# Fitting a minibinder to a bacterial DUF2795 protein

A phenylalanine stands out among the acidic residues near the C terminus of our target, a bacterial DUF2795 domain-containing protein. We approach it with a helical minibinder of 74 residues.

Target: MILLHSQPTLTDLEALAAKVPTFPFSVKQLINLAREEHFPEEVINFYKAFPKDEVFEDIEDLIARTEQVEIMQHDETGQPENFLDAFDED

Starting binder: SWRAGARQSLEMIREAEEIYKKILDPEALETINRFKKARRKILAMGSPEMKVRLFRIFRYNMKQFLRMLRRMAQ

Computed backbone of the complex, before any changes:
Amino acid sequence: MILLHSQPTLTDLEALAAKVPTFPFSVKQLINLAREEHFPEEVINFYKAFPKDEVFEDIEDLIARTEQVEIMQHDETGQPENFLDAFDED
Amino acid sequence: SWRAGARQSLEMIREAEEIYKKILDPEALETINRFKKARRKILAMGSPEMKVRLFRIFRYNMKQFLRMLRRMAQ
């Protein structure tokens, strides 16, 4: 397992998403596309952390899921288990 | 724009509330209230760019929750 401090840029992640030809599209297919299109290794490694069988049903789901993971990694010393945990202040 | 996300998030919350009326599960109501709290916090942020991103993420998570609610209401 490789833990990289080099994070992919959101620009690169969005550029990859824009190249997806059809939906639904799996994480495995996305990694293959990133390799074929010569995306930086940090982009490929970003998606390798996803469940291999995860499938994106449309472009909006892909972008939202990508942004959720990117933001949670950026803002957390210990990551919340879901989106709503990030807003619990009590 | 973040304003579209603000409108859509409210509409999705309202849809969740309508389905809740049919199932009356207390955990579903608690989750709806957590989405309402999240929406208020996103709106209070000073960064329009962060609002856009967070409303997109809100939409994704609310879609999953709505799917669950619809299954419960069957």
């Amino acid at each position: 397992m490789i833990l990289l401090h080099s994070q992919p840029t959101l620009t690169d992640l969005e550029a990859l998403a824009a190249k997806v030809p059809t939906f639904p599209f799996s994480v495995k297919q996305l990694i293959n596309l990133a390799r074929e299109e010569h995306f930086p290794e940090e982009v490929i490694n970003f998606y390798k952390a996803f469940p291999k069988d995860e499938v994106f049903e449309d472009i909006e789901d892909l972008i939202a899921r990508t942004e959720q993971v990117e933001i949670m990694q950026h803002d957390e010393t210990g990551q919340p288990e879901n989106f709503l945990d990030a807003f619990d202040e009590d | 724009s973040w304003r579209a996300g603000a409108r859509q998030s409210l509409e999705m919350i309202r849809e969740a509330e309508e389905i809740y009326k049919k199932i009356l599960d207390p955990e579903a109501l608690e989750t709806i209230n957590r989405f309402k709290k999240a929406r208020r916090k996103i709106l209070a942020m000073g960064s329009p760019e962060m609002k856009v991103r967070l409303f997109r993420i809100f939409r994704y998570n609310m879609k999953q929750f709505l799917r669950m609610l619809r299954r419960m209401a069957q």

All structures and binding effects here are model predictions, and experiments might show otherwise. Each variant is compared with its parent, the best design so far, and replaces it only by improving on it. Changed positions always belong to the binder, and their contact partners to the target.

## 1. Positions 38 and 54

We change A to W at position 38 in helix 2 and L to M at position 54 in helix 3. Both original residues rest against target F87. The pair leaves a weaker predicted binder. No reliable bound structure emerges, possibly because tryptophan overfills the space beside F87.

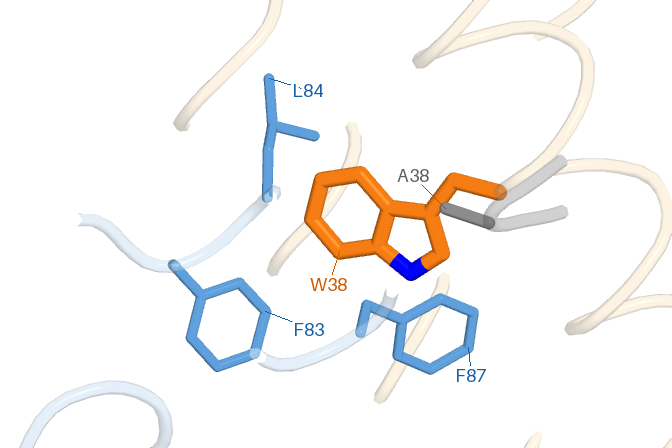
A to W at position 38 near target F83, L84 and F87, with the old side chain gray, the new orange and target residues blue. In every panel, a dashed line is a polar contact in that particular model; the text goes by what most predictions agree on, which may be fewer bonds.

## 2. Positions 35, 54 and 59

The changes are F to Y at position 35, L to N at 54 and R to K at 59, whose parent residues meet target L84, F87 and D61, respectively. The predicted hold is looser. The binder's placement is uncertain, and adding polarity at hydrophobic contacts may be responsible.

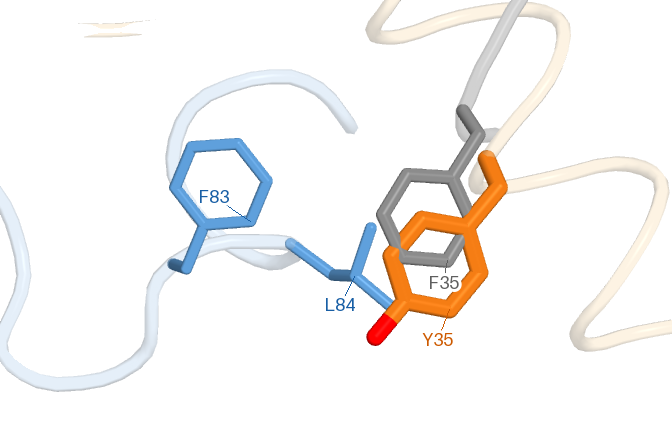
F to Y at position 35, beside target F83 and L84.

## 3. Positions 52 and 61

V to A at position 52, which lacks a steady partner, accompanies N to H at 61, which hydrogen-bonds to target Q68 and touches F83. The modelled complex is likely about as tight as the parent's. Histidine keeps both interactions, suggesting that it can stand in for asparagine, although binder R56 and Y60 lose target A64. Neither change is kept.

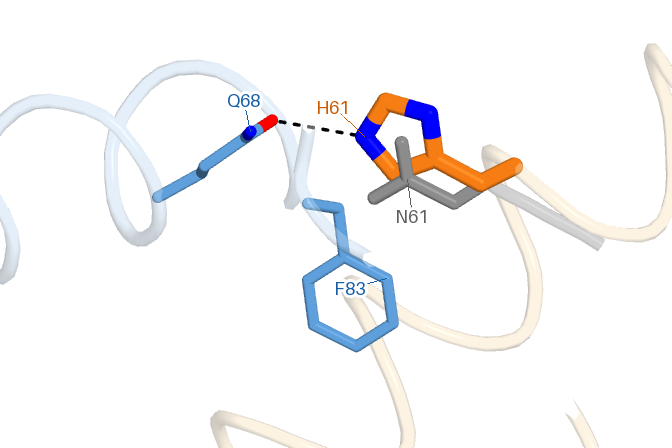
N to H at position 61, with target Q68 and F83.

## 4. Positions 35, 53 and 60

This variant combines F to Y at position 35, R to M at 53 and Y to P at 60. Binder F35 touches target L84, R53 touches I71, and Y60 lies across D61, A64 and R65. With these changes in place, predicted binding falls. The complex is poorly defined, plausibly because proline disturbs helix 3.

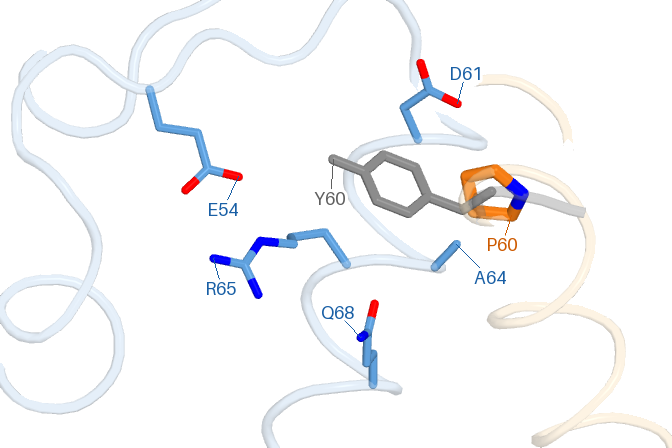
Y to P at position 60, overlaid on the parent's pose near target D61, A64 and R65.

## 5. Positions 54 and 57

We change L to Y at position 54, against target F87, and I to M at 57, against E67, Q68 and F83. This leaves a stronger predicted binder, and both changes carry forward.

Binder Y54 retains F87, while M57 contacts A64, Q68, I71 and F83. Binder R53 trades I71 for a salt bridge to E67, R56 reaches E60, and Y60 loses A64. Aromatic packing or methionine's flexibility could explain the gain.

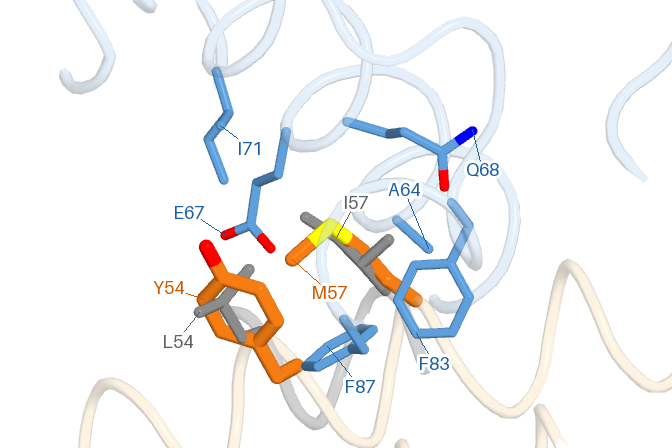
L to Y at position 54 and I to M at 57, with target A64, Q68, I71, F83 and F87.

## 6. Positions 31, 43 and 64

The changes are T to I at position 31, which grazes target L84, with L to A at 43 and Q to K at 64, both without steady partners. The predicted hold is much tighter, and this variant becomes the parent.

Binder K64 now meets target P80, while I31 still only grazes L84 and A43 has no partner. Binder Y54 and M57 gain M72, M57 releases I71, and Y60 recovers A64. Helix 3 may sit better, though no single change can be credited.

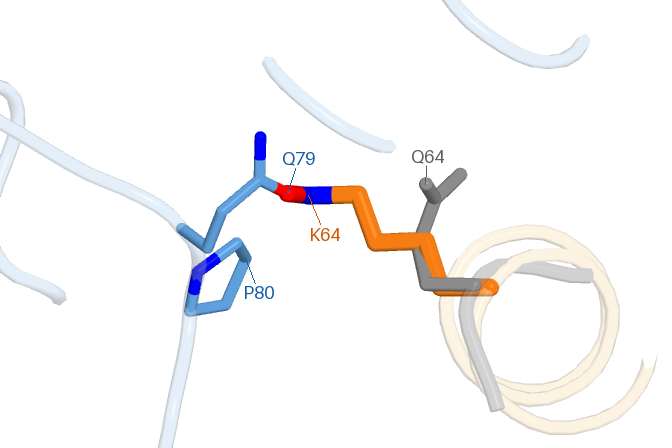
Q to K at position 64, beside target Q79 and P80.

## 7. Positions 34 and 37

R to N at position 34 accompanies K to W at 37. Binder R34 touches target L84 and forms salt bridges with D85 and D88, while K37 brushes F87 and D88. The modelled complex is likely far looser than the parent's. Binder N34 keeps only L84, K41 loses its hydrogen bond to the F87 backbone, and packing against target M72 disappears. Removing positive charge beside the acidic tail probably matters.

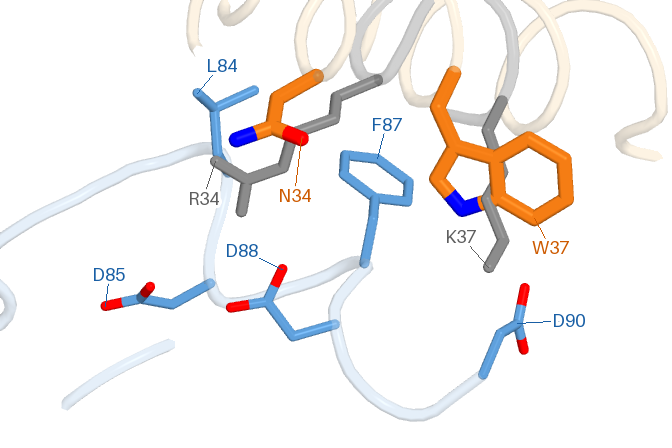
R to N at position 34 and K to W at 37, with target L84, D85, F87 and D88.

## 8. Positions 34 and 57

R to N at position 34, facing target L84, D85 and D88, now joins M to F at 57, which contacts A64, E67, Q68, M72 and F83. With both in place, predicted binding falls sharply. Phenylalanine keeps methionine's partners, but position 34 loses its salt bridges, as do binder R53 with E67 and R56 with E60. Suspicion again falls on losing R34, though that change is never tested alone.

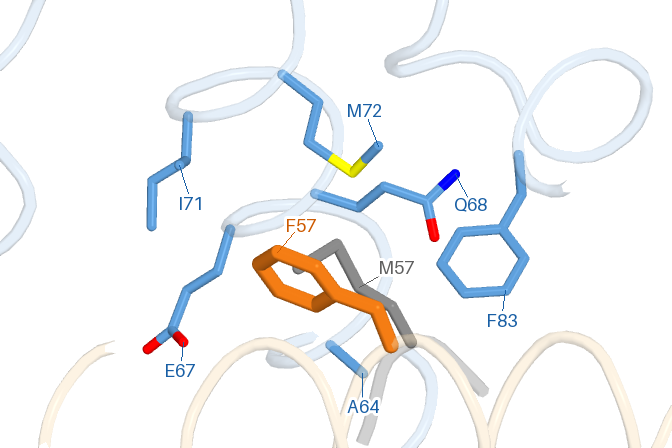
M to F at position 57, among target A64, E67, Q68, M72 and F83.

## 9. Positions 38 and 61

We change A to W at position 38, against target F87, and N to M at 61, against Q68 and F83. The pair leaves a far weaker predicted binder, with no dependable bound arrangement. Tryptophan may crowd F87, and methionine cannot reproduce the amide's hydrogen bonding to Q68.

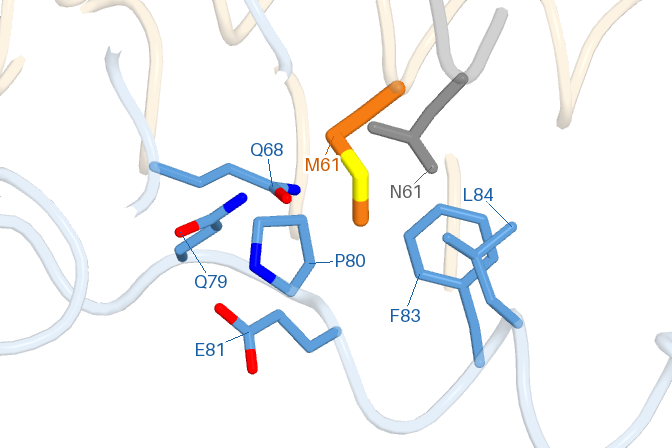
N to M at position 61, near target Q68, P80 and F83.

## 10. Positions 15, 30 and 45

The changes are E to A at position 15 in helix 1, E to K at 30 in helix 2 and M to V at 45 in a loop. Neither glutamate has a steady partner, and the methionine only skims target F87. The predicted hold is tighter, and all three changes enter the parent. None of the new residues makes lasting contact, so contacts do not explain the gain. A more positive net charge may suit this acidic target.

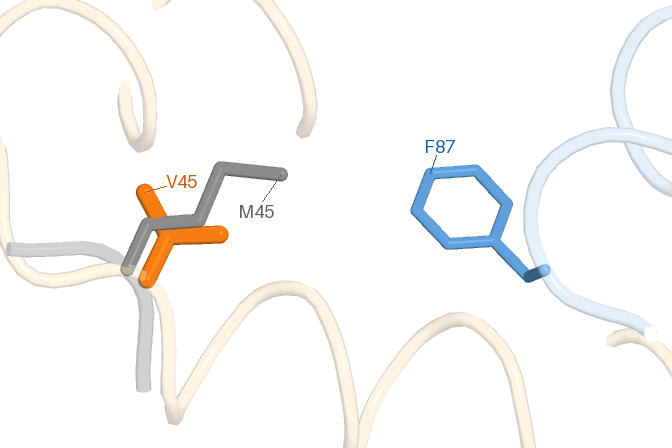
M to V at position 45, with target F87.

## 11. Positions 38, 53 and 64

This variant carries A to S at position 38, R to S at 53 and K to R at 64. In the parent, A38 meets target F87, R53 pairs with E14 and E67, and K64 hydrogen-bonds to the G78 backbone. The modelled complex is likely far looser. Its geometry is uncertain, but serine's inability to form salt bridges at 53 is one plausible cause.

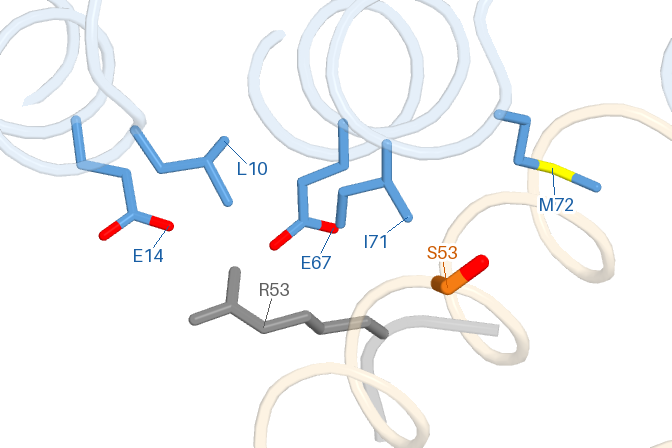
R to S at position 53, overlaid on the parent's pose near target E14 and E67.

## 12. Positions 41, 53 and 63

We change K to L at position 41, R to K at 53 and K to Y at 63. Binder K41 touches target F87, R53 pairs with E14 and E67, and K63 with E57, D58 and D61. With these changes, predicted binding drops steeply. The binder cannot be placed reliably, perhaps because neutral tyrosine leaves an acidic cluster short of countercharge.

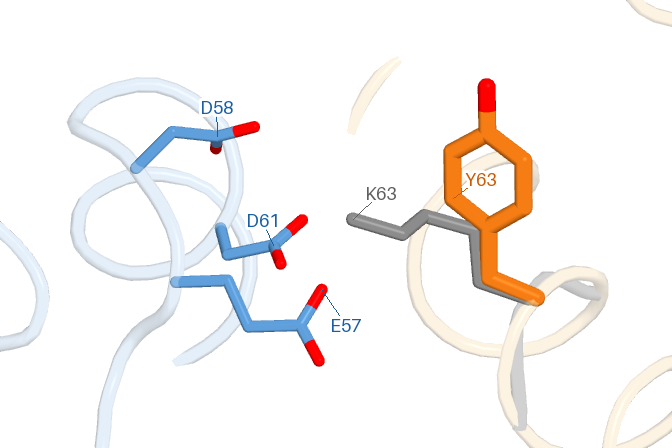
K to Y at position 63, overlaid on the parent's pose beside target E57, D58 and D61.

## 13. Positions 54 and 59

Y to S at position 54, against target M72 and F87, accompanies R to N at 59, which pairs with D58 and D61. Together they leave a much weaker predicted binder. No clear binding mode remains, and the loss of either the ring or the charge could be responsible.

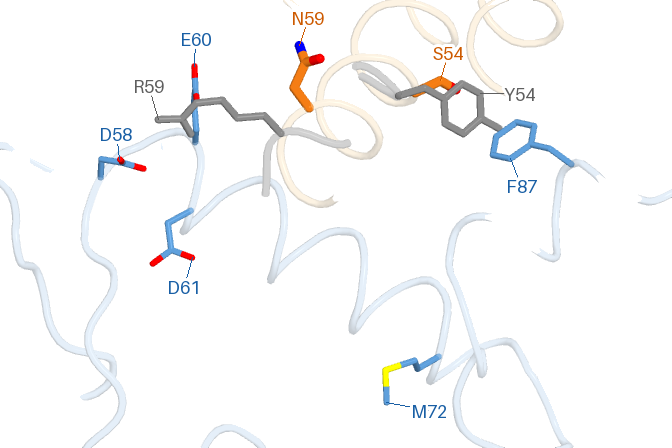
Y to S at position 54 and R to N at 59, with target D58, D61, M72 and F87.

## 14. Positions 34, 35 and 64

The changes are R to Y at position 34, F to N at 35 and K to R at 64. Binder R34 engages target L84, D85 and D88, F35 covers F83 and L84, and K64 meets the G78 backbone. The predicted hold is far looser. New contacts cannot be assigned, but helix 2 probably sacrifices both charge pairing and hydrophobic packing.

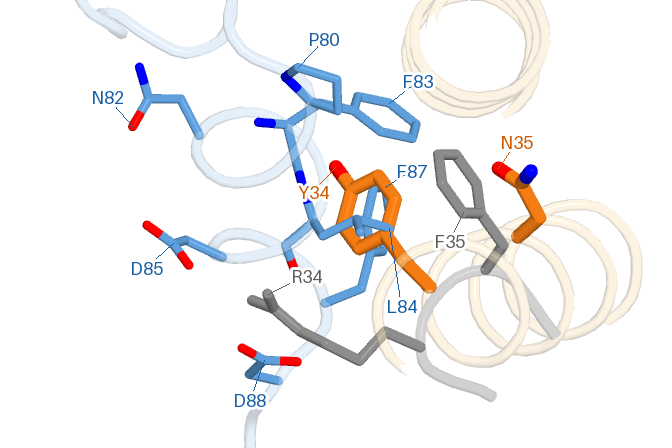
R to Y at position 34 and F to N at 35, overlaid on the parent's pose near target F83, L84, D85 and D88.

## 15. Positions 56, 58 and 60

We combine R to H at position 56, F to W at 58 and Y to W at 60. Binder R56 pairs with target E60 and E67 and touches I63 and A64, while F58 meets F83. Binder Y60 hydrogen-bonds to E54 and covers D61, A64 and R65. The modelled complex is likely much looser than the parent's.

Binder H56 touches only E60, without salt bridges. W58 keeps F83, and W60 gains G78 but loses E54 and A64. Binder F35, R53 and Y54 also lose partners, suggesting a wider disturbance of the fit.

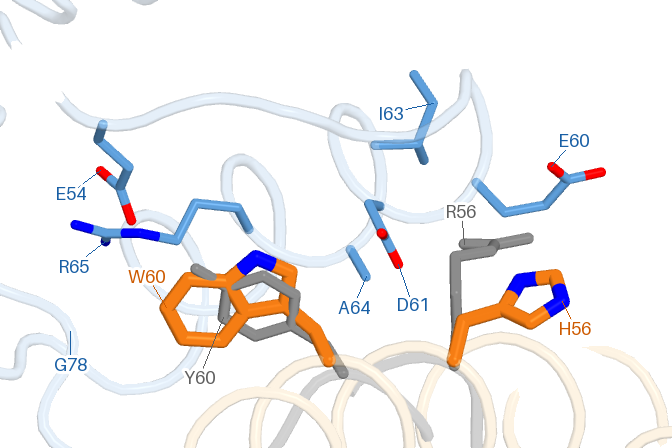
R to H at position 56 and Y to W at 60, with target E54, E60, D61, A64 and G78.

## 16. Positions 54 and 58

Y to V at position 54, against target M72 and F87, joins F to H at 58, against F83. With both in place, predicted binding falls a long way. The binder finds no convincing placement; valine may be too short, or histidine too polar, for this hydrophobic patch.

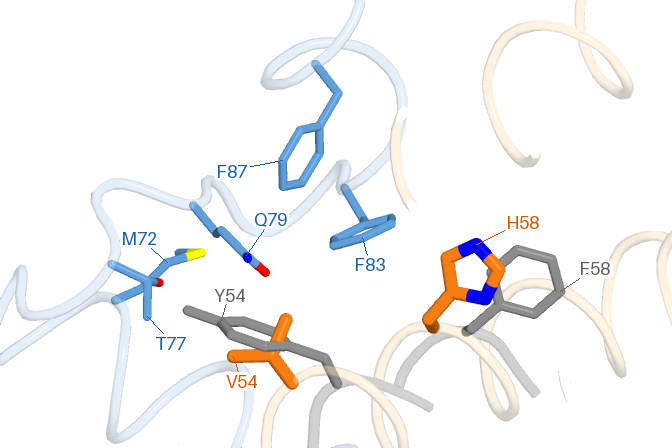
Y to V at position 54 and F to H at 58, with target M72, F83 and F87.

## 17. Positions 35, 41 and 56

We change F to L at position 35, K to P at 41 and R to E at 56. Binder F35 touches target F83 and L84, K41 touches F87, and R56 pairs with E60 and E67. The changes leave a far weaker predicted binder of uncertain orientation. Proline may distort helix 2, while glutamate probably repels the target's acids.

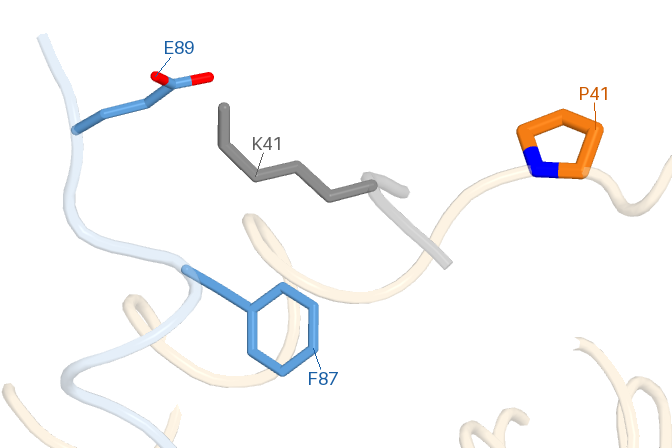
K to P at position 41, overlaid on the parent's pose near target F87 and E89.

## The resulting design

Variant 10 is the best overall and is predicted to bind far better than the start. It combines its own changes with those of variants 5 and 6.

Final binder: SWRAGARQSLEMIRAAEEIYKKILDPEALKIINRFKKARRKIAAVGSPEMKVRYFRMFRYNMKKFLRMLRRMAQ

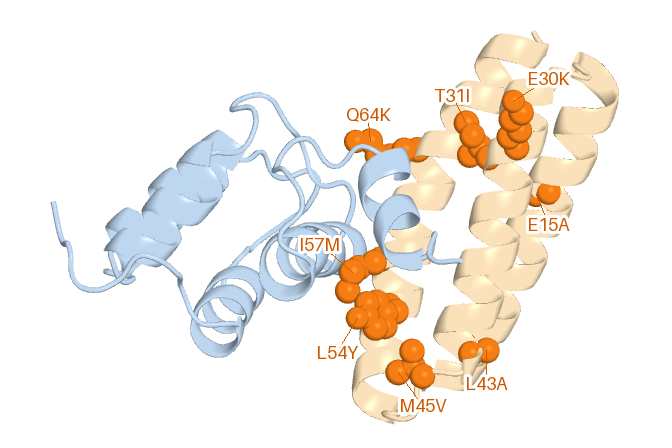
The final complex, with the target pale blue, the binder pale orange and side chains that differ from the start as orange spheres.

The predictions favor a hydrophobic center over target M72, F83, L84 and F87. The binder supplies aromatic rings at 35, 54 and 58, a small alanine at 38, isoleucine at 42 and flexible methionine at 57. Nearby, binder Y60, N61 and K64 offer hydrogen bonds to target E54, Q68 and the G78 backbone, with histidine apparently tolerated at 61.

Around this center they favor long, positive side chains. Binder R34, K37 and K41 face the acidic tail, while R53, R56, R59, K63 and R67 pair with the target's other acids. Because the changes come in groups, individual preferences remain inferences. Taken together, the predictions argue against proline in the contact helices, bulk at 38, small or polar replacements for the central rings, and removing or reversing the positive charges that form salt bridges.